Student: The target is the bacterial toxin Y4kP: MQIEWTRKALINFEHAIQFIAENNPTVAKRVAQKIWDSVRLLGNHPGIGRPDRVQGTRELIISGLPFIVPYTVEDGTIFILRVLHTSRKWPEIL

The starting minibinder is: NSARIIVDLKTRRAVPNPNVRQAFARGNFFFFRVHIRNSKGEDVEVFVFAFKAKGEFYAIPLGPYADDFAAIPEQKGNLLYITLRER

Tutor: All structures and binding effects here are computed estimates that experiments would have to confirm.

Student: I only have budget for variants that improve binding. Does Phe29His/Phe51Asp in the binder qualify?

Tutor: It doesn't; predicted binding drops sharply. In the starting design, our baseline, Phe29 rests on target Glu14 and Gln18, and Phe51 covers target Ile17, Ala21 and Lys29. The variant has no reliable placement. Burying aspartate against a largely nonpolar patch is probably costly, though this trial cannot separate the substitutions.

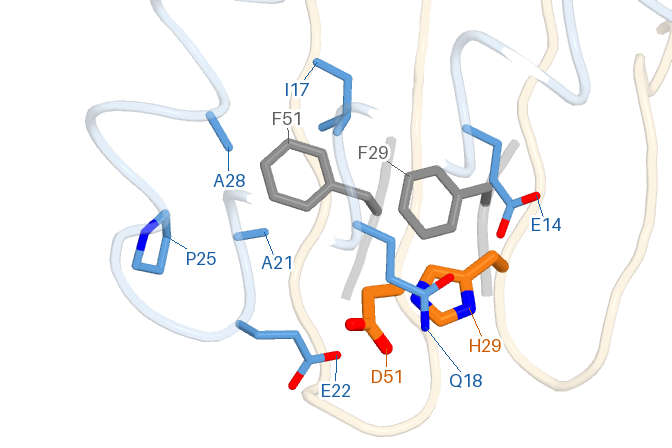
Phe29His/Phe51Asp laid onto the earlier pose near target Glu14, Ile17, Gln18 and Ala21, with old side chains gray, new ones orange and target residues blue. The close-ups each come from a single predicted structure, whose polar contacts are dashed; only those that persist from model to model count as bonds in the text.

Student: Is Phe51Met/Gly63Leu better, worse or the same as the baseline for binding?

Tutor: Worse, by prediction, and its pose is uncertain. Flexible methionine may cover target Ile17 and Ala21 less well than the ring does. Leucine could also crowd the loop where Gly63 grazes target Trp36 and Arg40.

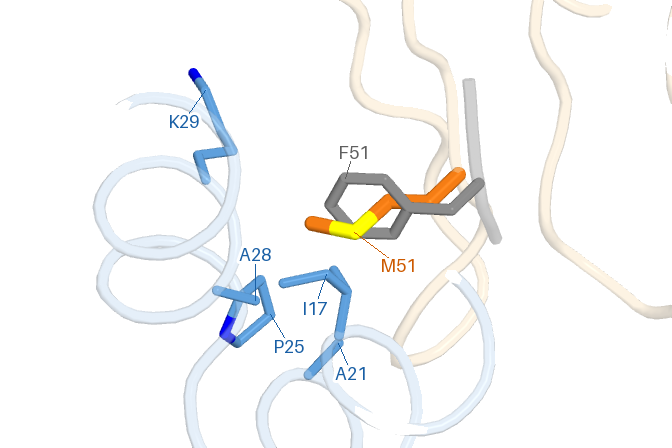
Phe51Met beside target Ile17, Ala21 and Lys29.

Student: Does Arg33Tyr strengthen or weaken the complex?

Tutor: It weakens it in the model. Binder Arg33 only skims target Ile3 and Glu4, and the variant cannot be placed with confidence. Losing a positive charge near that glutamate might matter, but such faint contacts explain little.

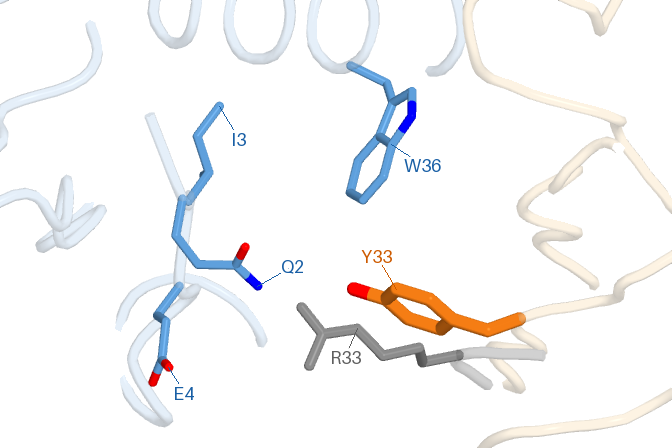
Arg33Tyr near target Ile3, Glu4 and Trp36.

Student: Does Tyr58Phe improve binding?

Tutor: No, it's predicted to be roughly neutral. Either ring lies against target Pro25 and Lys29, which suggests that the hydroxyl adds little. The baseline keeps tyrosine.

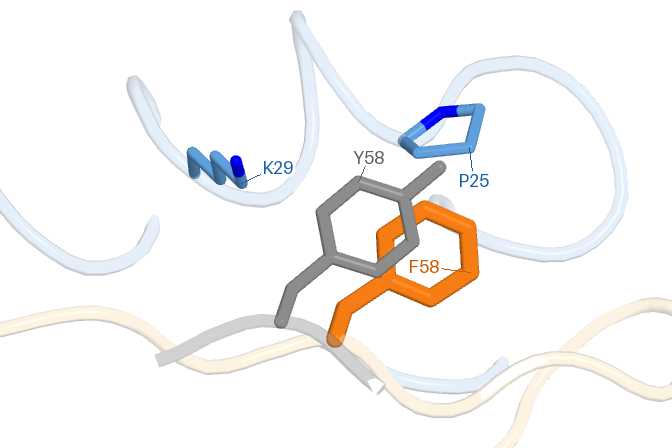
Tyr58Phe beside target Pro25 and Lys29.

Student: Is Phe24Glu/Gly63Asp a stronger binder than the baseline?

Tutor: No, it's expected to be weaker, with no dependable pose. Glutamate replaces a ring that sits on target Arg7, Leu10 and Ile11, while aspartate brings a negative charge near target Asp37. Lost nonpolar contact, repulsion or both could be responsible.

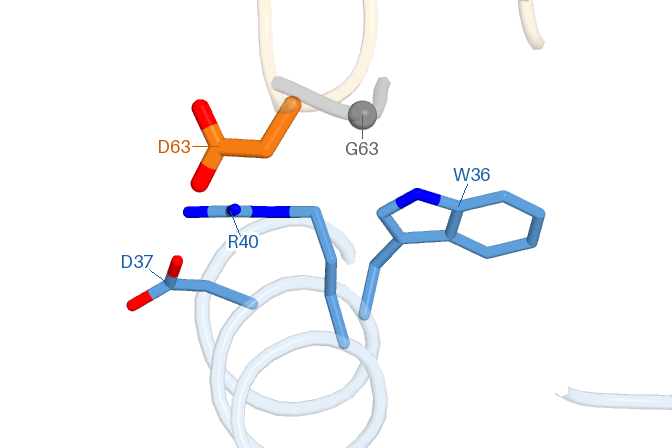
Gly63Asp near target Trp36, Asp37 and Arg40.

Student: Does Phe24Leu earn a place in my budget?

Tutor: It doesn't; computed binding is flat. Leucine only brushes target Leu10, giving up most of the ring's contacts, while binder Ile60 picks up target Gln33. An aromatic ring seems dispensable at position 24, though the baseline retains it.

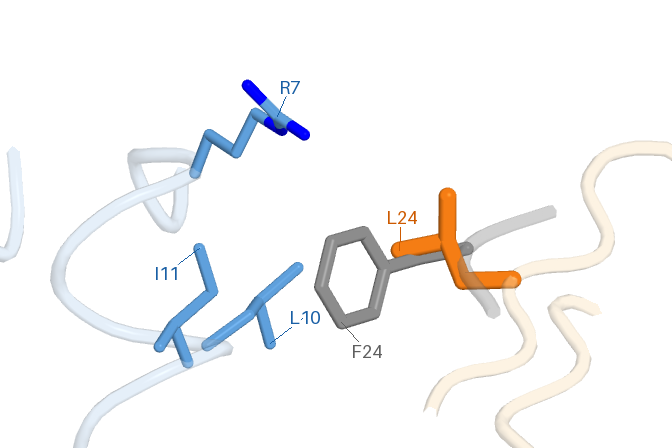
Phe24Leu with target Arg7, Leu10 and Ile11.

Student: Is Pro61Arg better, worse or the same?

Tutor: The same, as predicted here, so proline stays. Both side chains hardly reach target Gln33, so the added charge apparently finds no partner. Binder Phe49 loses its contact with target Ala32 at no evident cost.

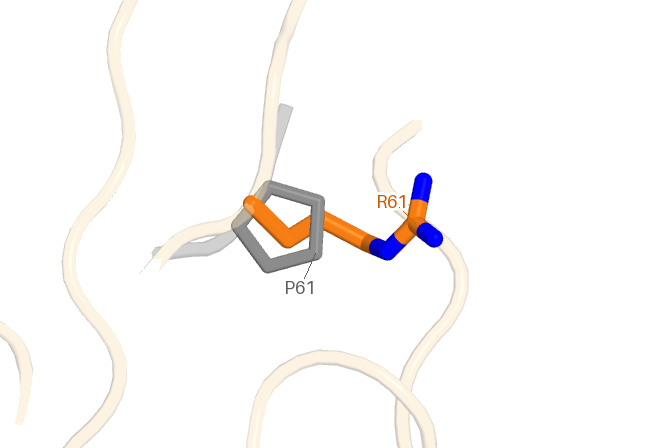
Pro61Arg, with no target residue close enough to draw.

Student: Does Leu62Lys strengthen or weaken the complex?

Tutor: It's predicted to weaken it. Leu62 nestles against target Gln33 and Trp36, whereas the lysine variant has no trustworthy pose. A charged tip is probably hard to accommodate where a nonpolar side chain fits snugly, because it must give up some of its water.

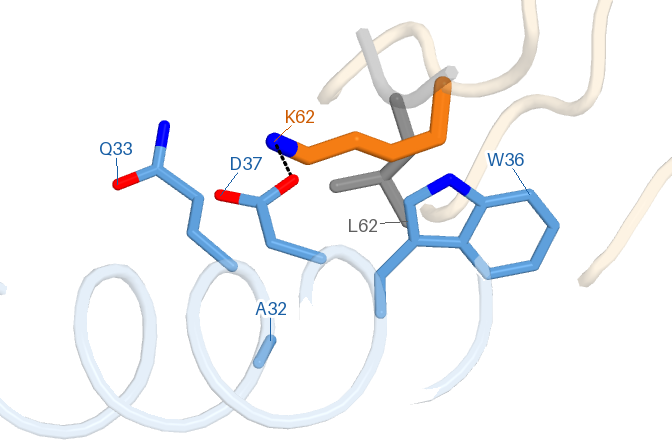
Leu62Lys beside target Ala32, Gln33, Trp36 and Asp37.

Student: Does Pro64Lys improve binding?

Tutor: Yes, in the prediction, and it becomes the baseline. Lysine lies against target Arg40, as proline does. Binder Ile60 gains target Gln33 and binder Leu62 gains target Phe13, while binder Phe49 loses target Ala32. No new salt bridge appears, so the benefit may come from freeing the loop of proline's constraint and letting the adjoining strand settle.

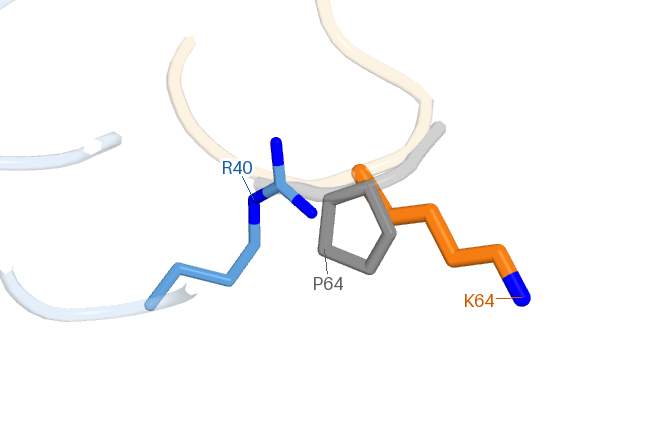
Pro64Lys next to target Arg40.

Student: Is Phe49Leu/Ile60Val a stronger binder than that baseline?

Tutor: Yes, much stronger by prediction, and both substitutions carry forward. Phe49 presses on target Phe13 and Ile17, whereas Leu49 merely grazes target Ala32. Val60 keeps isoleucine's contacts with target Lys29 and Gln33. Elsewhere, binder Arg26 settles against target Glu14 but also nears the like charge of target Arg7, and binder Lys52 loses a backbone hydrogen bond to target Gln18. Smaller side chains may seat the sheet better against the target's helices, but these mixed contacts don't establish that, and neither substitution can take the credit alone.

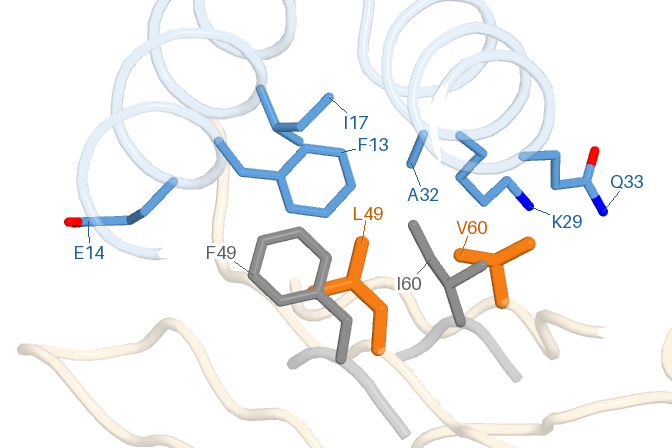
Phe49Leu/Ile60Val with target Phe13, Ile17, Lys29, Ala32 and Gln33.

Student: Does Val15Ile qualify for my budget?

Tutor: It doesn't; modelled binding is flat. Neither residue makes lasting contact with the target from this loop, so the extra carbon presumably has nothing to engage. Valine stays.

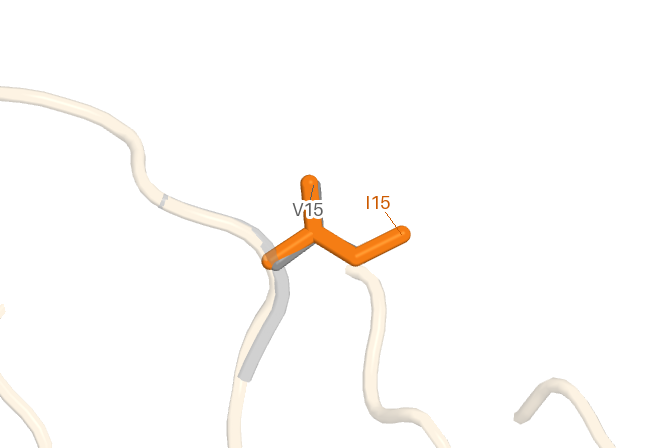
Val15Ile, with no target residue near enough to show.

Student: How does Arg26Lys/Lys54His compare with the baseline: better, worse or the same?

Tutor: Worse, according to the prediction. Lys26 keeps the salt bridge to target Glu14 and adds a hydrogen bond to target His15. At binder position 54, the hydrogen bond to the target backbone moves from Asn23 to Glu22, and binder Phe29 loses target Gln18. That shift may loosen the fit, but the contacts don't single out a cause.

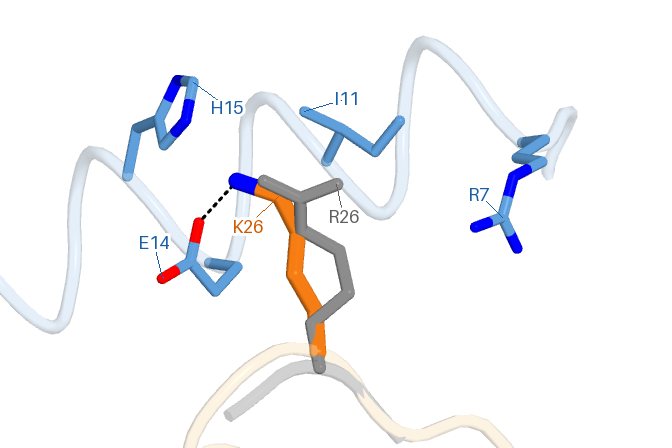
Arg26Lys among target Arg7, Ile11, Glu14 and His15.

Student: Does Leu62Trp strengthen or weaken the complex?

Tutor: It weakens it greatly in the model. Leucine fits against target Ala32, Gln33 and Trp36. Tryptophan keeps only the last of these and reaches target Trp5 and Phe13 instead. Binder Arg33 gains a salt bridge to target Glu4, while binder Phe29 loses target Gln18. The bulky ring probably forces a poorer overall fit despite the new contacts.

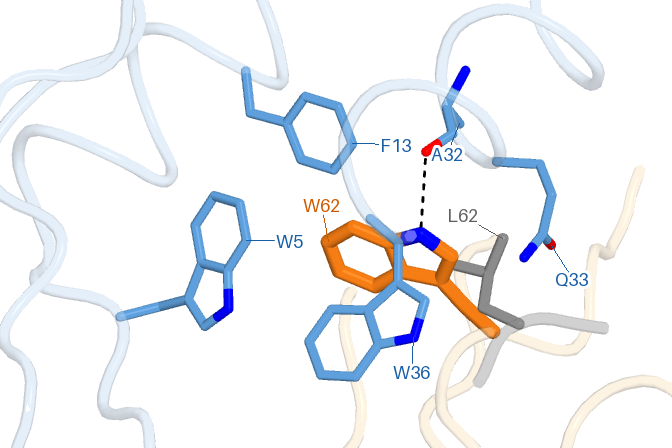
Leu62Trp with target Trp5, Phe13, Ala32, Gln33 and Trp36.

Student: Does Phe24Tyr/Phe29Val improve binding?

Tutor: No, it makes predicted binding far worse. Tyr24 only skims target Leu10 and Ile11, where phenylalanine sits firmly. Val29 retains target Glu14 and Gln18 but loses Phe13 and Ile17, which Phe29 covers in this baseline. Both positions give up nonpolar contact, so either could contribute.

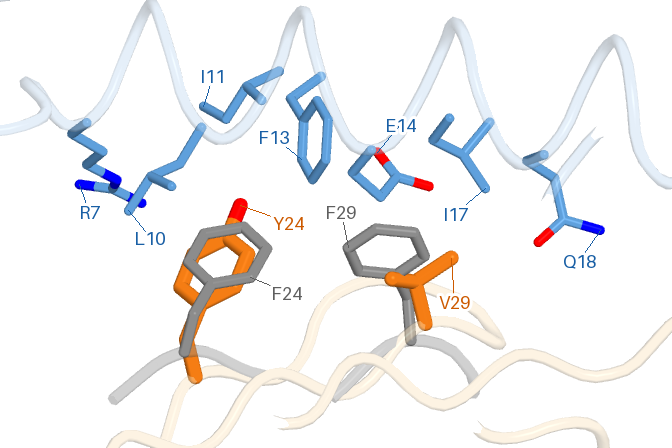
Phe24Tyr/Phe29Val near target Leu10, Ile11, Phe13, Glu14, Ile17 and Gln18.

Student: Is Phe31Leu a stronger binder than the baseline?

Tutor: Yes, it's computed to be stronger, and it joins the baseline. Phe31 touches target Leu10, Phe13 and Trp36, while leucine keeps only Trp36. Binder Arg26 also eases off target Glu14, though their salt bridge remains. Lost contacts don't explain a gain, but the smaller side chain may relieve crowding beside the target's aromatic rings.

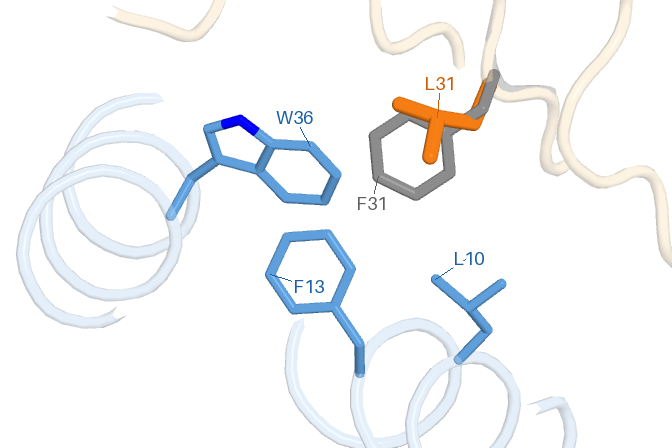
Phe31Leu beside target Leu10, Phe13 and Trp36.

Student: Is Ala23Met/Phe29His worth funding for better binding?

Tutor: It isn't; expected binding is flat, so the baseline stands. Met23 brushes target Leu10, as alanine does, and just reaches target Trp36. His29 keeps only target Glu14, dropping Phe13, Ile17 and Gln18. Histidine's tolerance here hints that Phe51Asp is the larger problem in the first trial, although the background differs and methionine could be compensating.

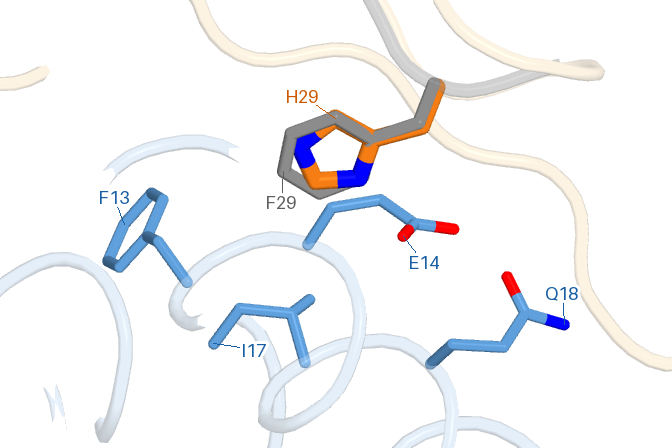
Phe29His with target Phe13, Glu14, Ile17 and Gln18.

Student: Is Arg26Gln better, worse or the same?

Tutor: The same in the prediction, and arginine stays. Arg26 leans on target Ile11, forms a salt bridge with Glu14 and hydrogen bonds to His15, but it also sits near the target's positive Arg7. Glutamine makes only glancing contacts. Losing the attraction and the repulsion together may roughly balance out.

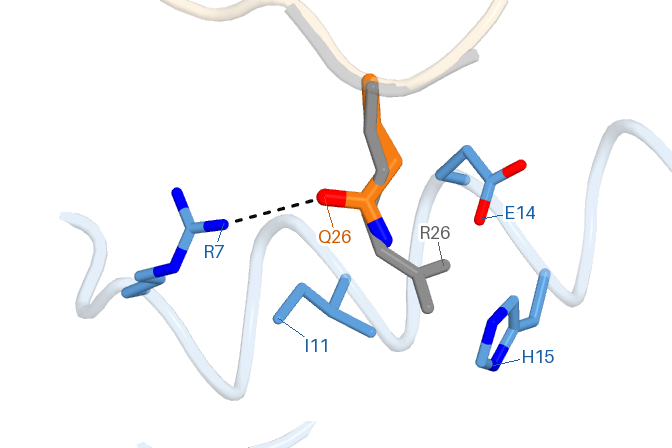
Arg26Gln near target Arg7, Ile11, Glu14 and His15.

Student: Does Arg26Ala/Ala59Glu strengthen or weaken the complex?

Tutor: It's predicted to weaken it severely, leaving no reliable pose. Alanine cannot make Arg26's polar contacts, and glutamate adds bulk and charge where Ala59 scarcely meets target Lys29. Since glutamine is tolerated at 26, Ala59Glu is a plausible culprit, but neither substitution is tested alone.

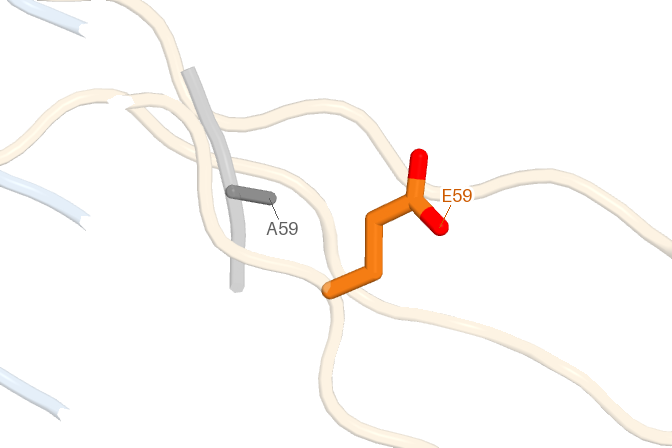
Ala59Glu laid onto the earlier pose, with no target residue close enough to draw.

Student: Does Ala53Trp improve binding?

Tutor: No, it makes modelled binding worse. Alanine sits against target Ala21. Tryptophan adds a hydrogen bond to that residue's backbone and spreads over target Glu22 and Pro25, but binder Phe29 loses target Gln18. The ring may win local contact while displacing the neighbouring strand.

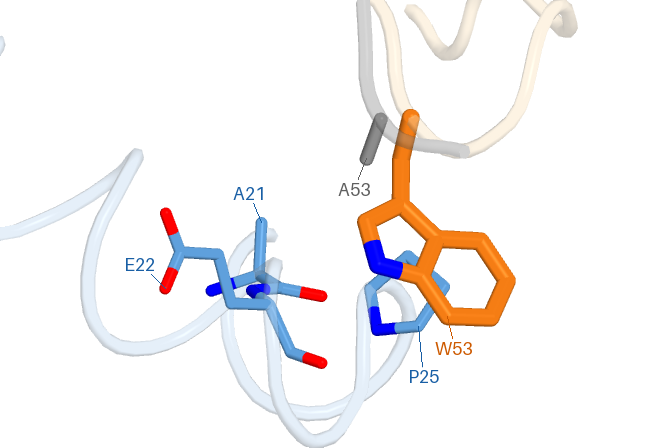
Ala53Trp beside target Ala21, Glu22 and Pro25.

Student: Which design is best overall?

Tutor: The one carrying Phe31Leu/Phe49Leu/Ile60Val/Pro64Lys. It is predicted to bind far better than the start, and its interface is modelled with confidence.

Its sequence is: NSARIIVDLKTRRAVPNPNVRQAFARGNFFLFRVHIRNSKGEDVEVFVLAFKAKGEFYAVPLGKYADDFAAIPEQKGNLLYITLRER

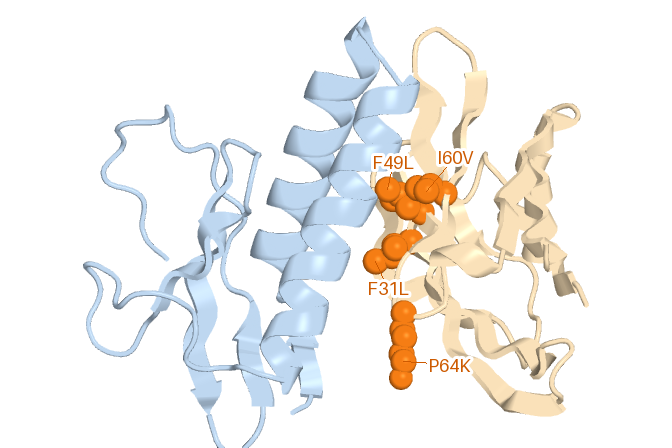
The final complex, with the target pale blue, the binder pale orange and the side chains of Phe31Leu/Phe49Leu/Ile60Val/Pro64Lys as orange spheres.

Student: What does this target want from a binder?

Tutor: The predictions favor a largely nonpolar sheet laid across the target's helices. Binder Phe29 and Phe51 cover the patch around target Phe13, Ile17 and Ala21. Binder Leu31, Phe47 and Leu62 gather around target Trp36, while binder Tyr58 and Val60 meet target Pro25, Lys29 and Gln33.

Fit appears to count for more than bulk. The predictions prefer leucine to phenylalanine at binder position 31, Leu49 and Val60 as a pair, leucine to either lysine or tryptophan at 62, and lysine to proline at 64. There is more latitude at the edges, where position 24 accepts leucine, 58 accepts phenylalanine, and 26 accepts glutamine despite losing its salt bridge.

They argue against tryptophan at 53 and tyrosine at 33. They also disfavor the paired substitutions that put an acidic residue at 24, 51, 59 or 63, along with Phe51Met/Gly63Leu, Arg26Lys/Lys54His and Phe24Tyr/Phe29Val, though the blame within each pair remains uncertain.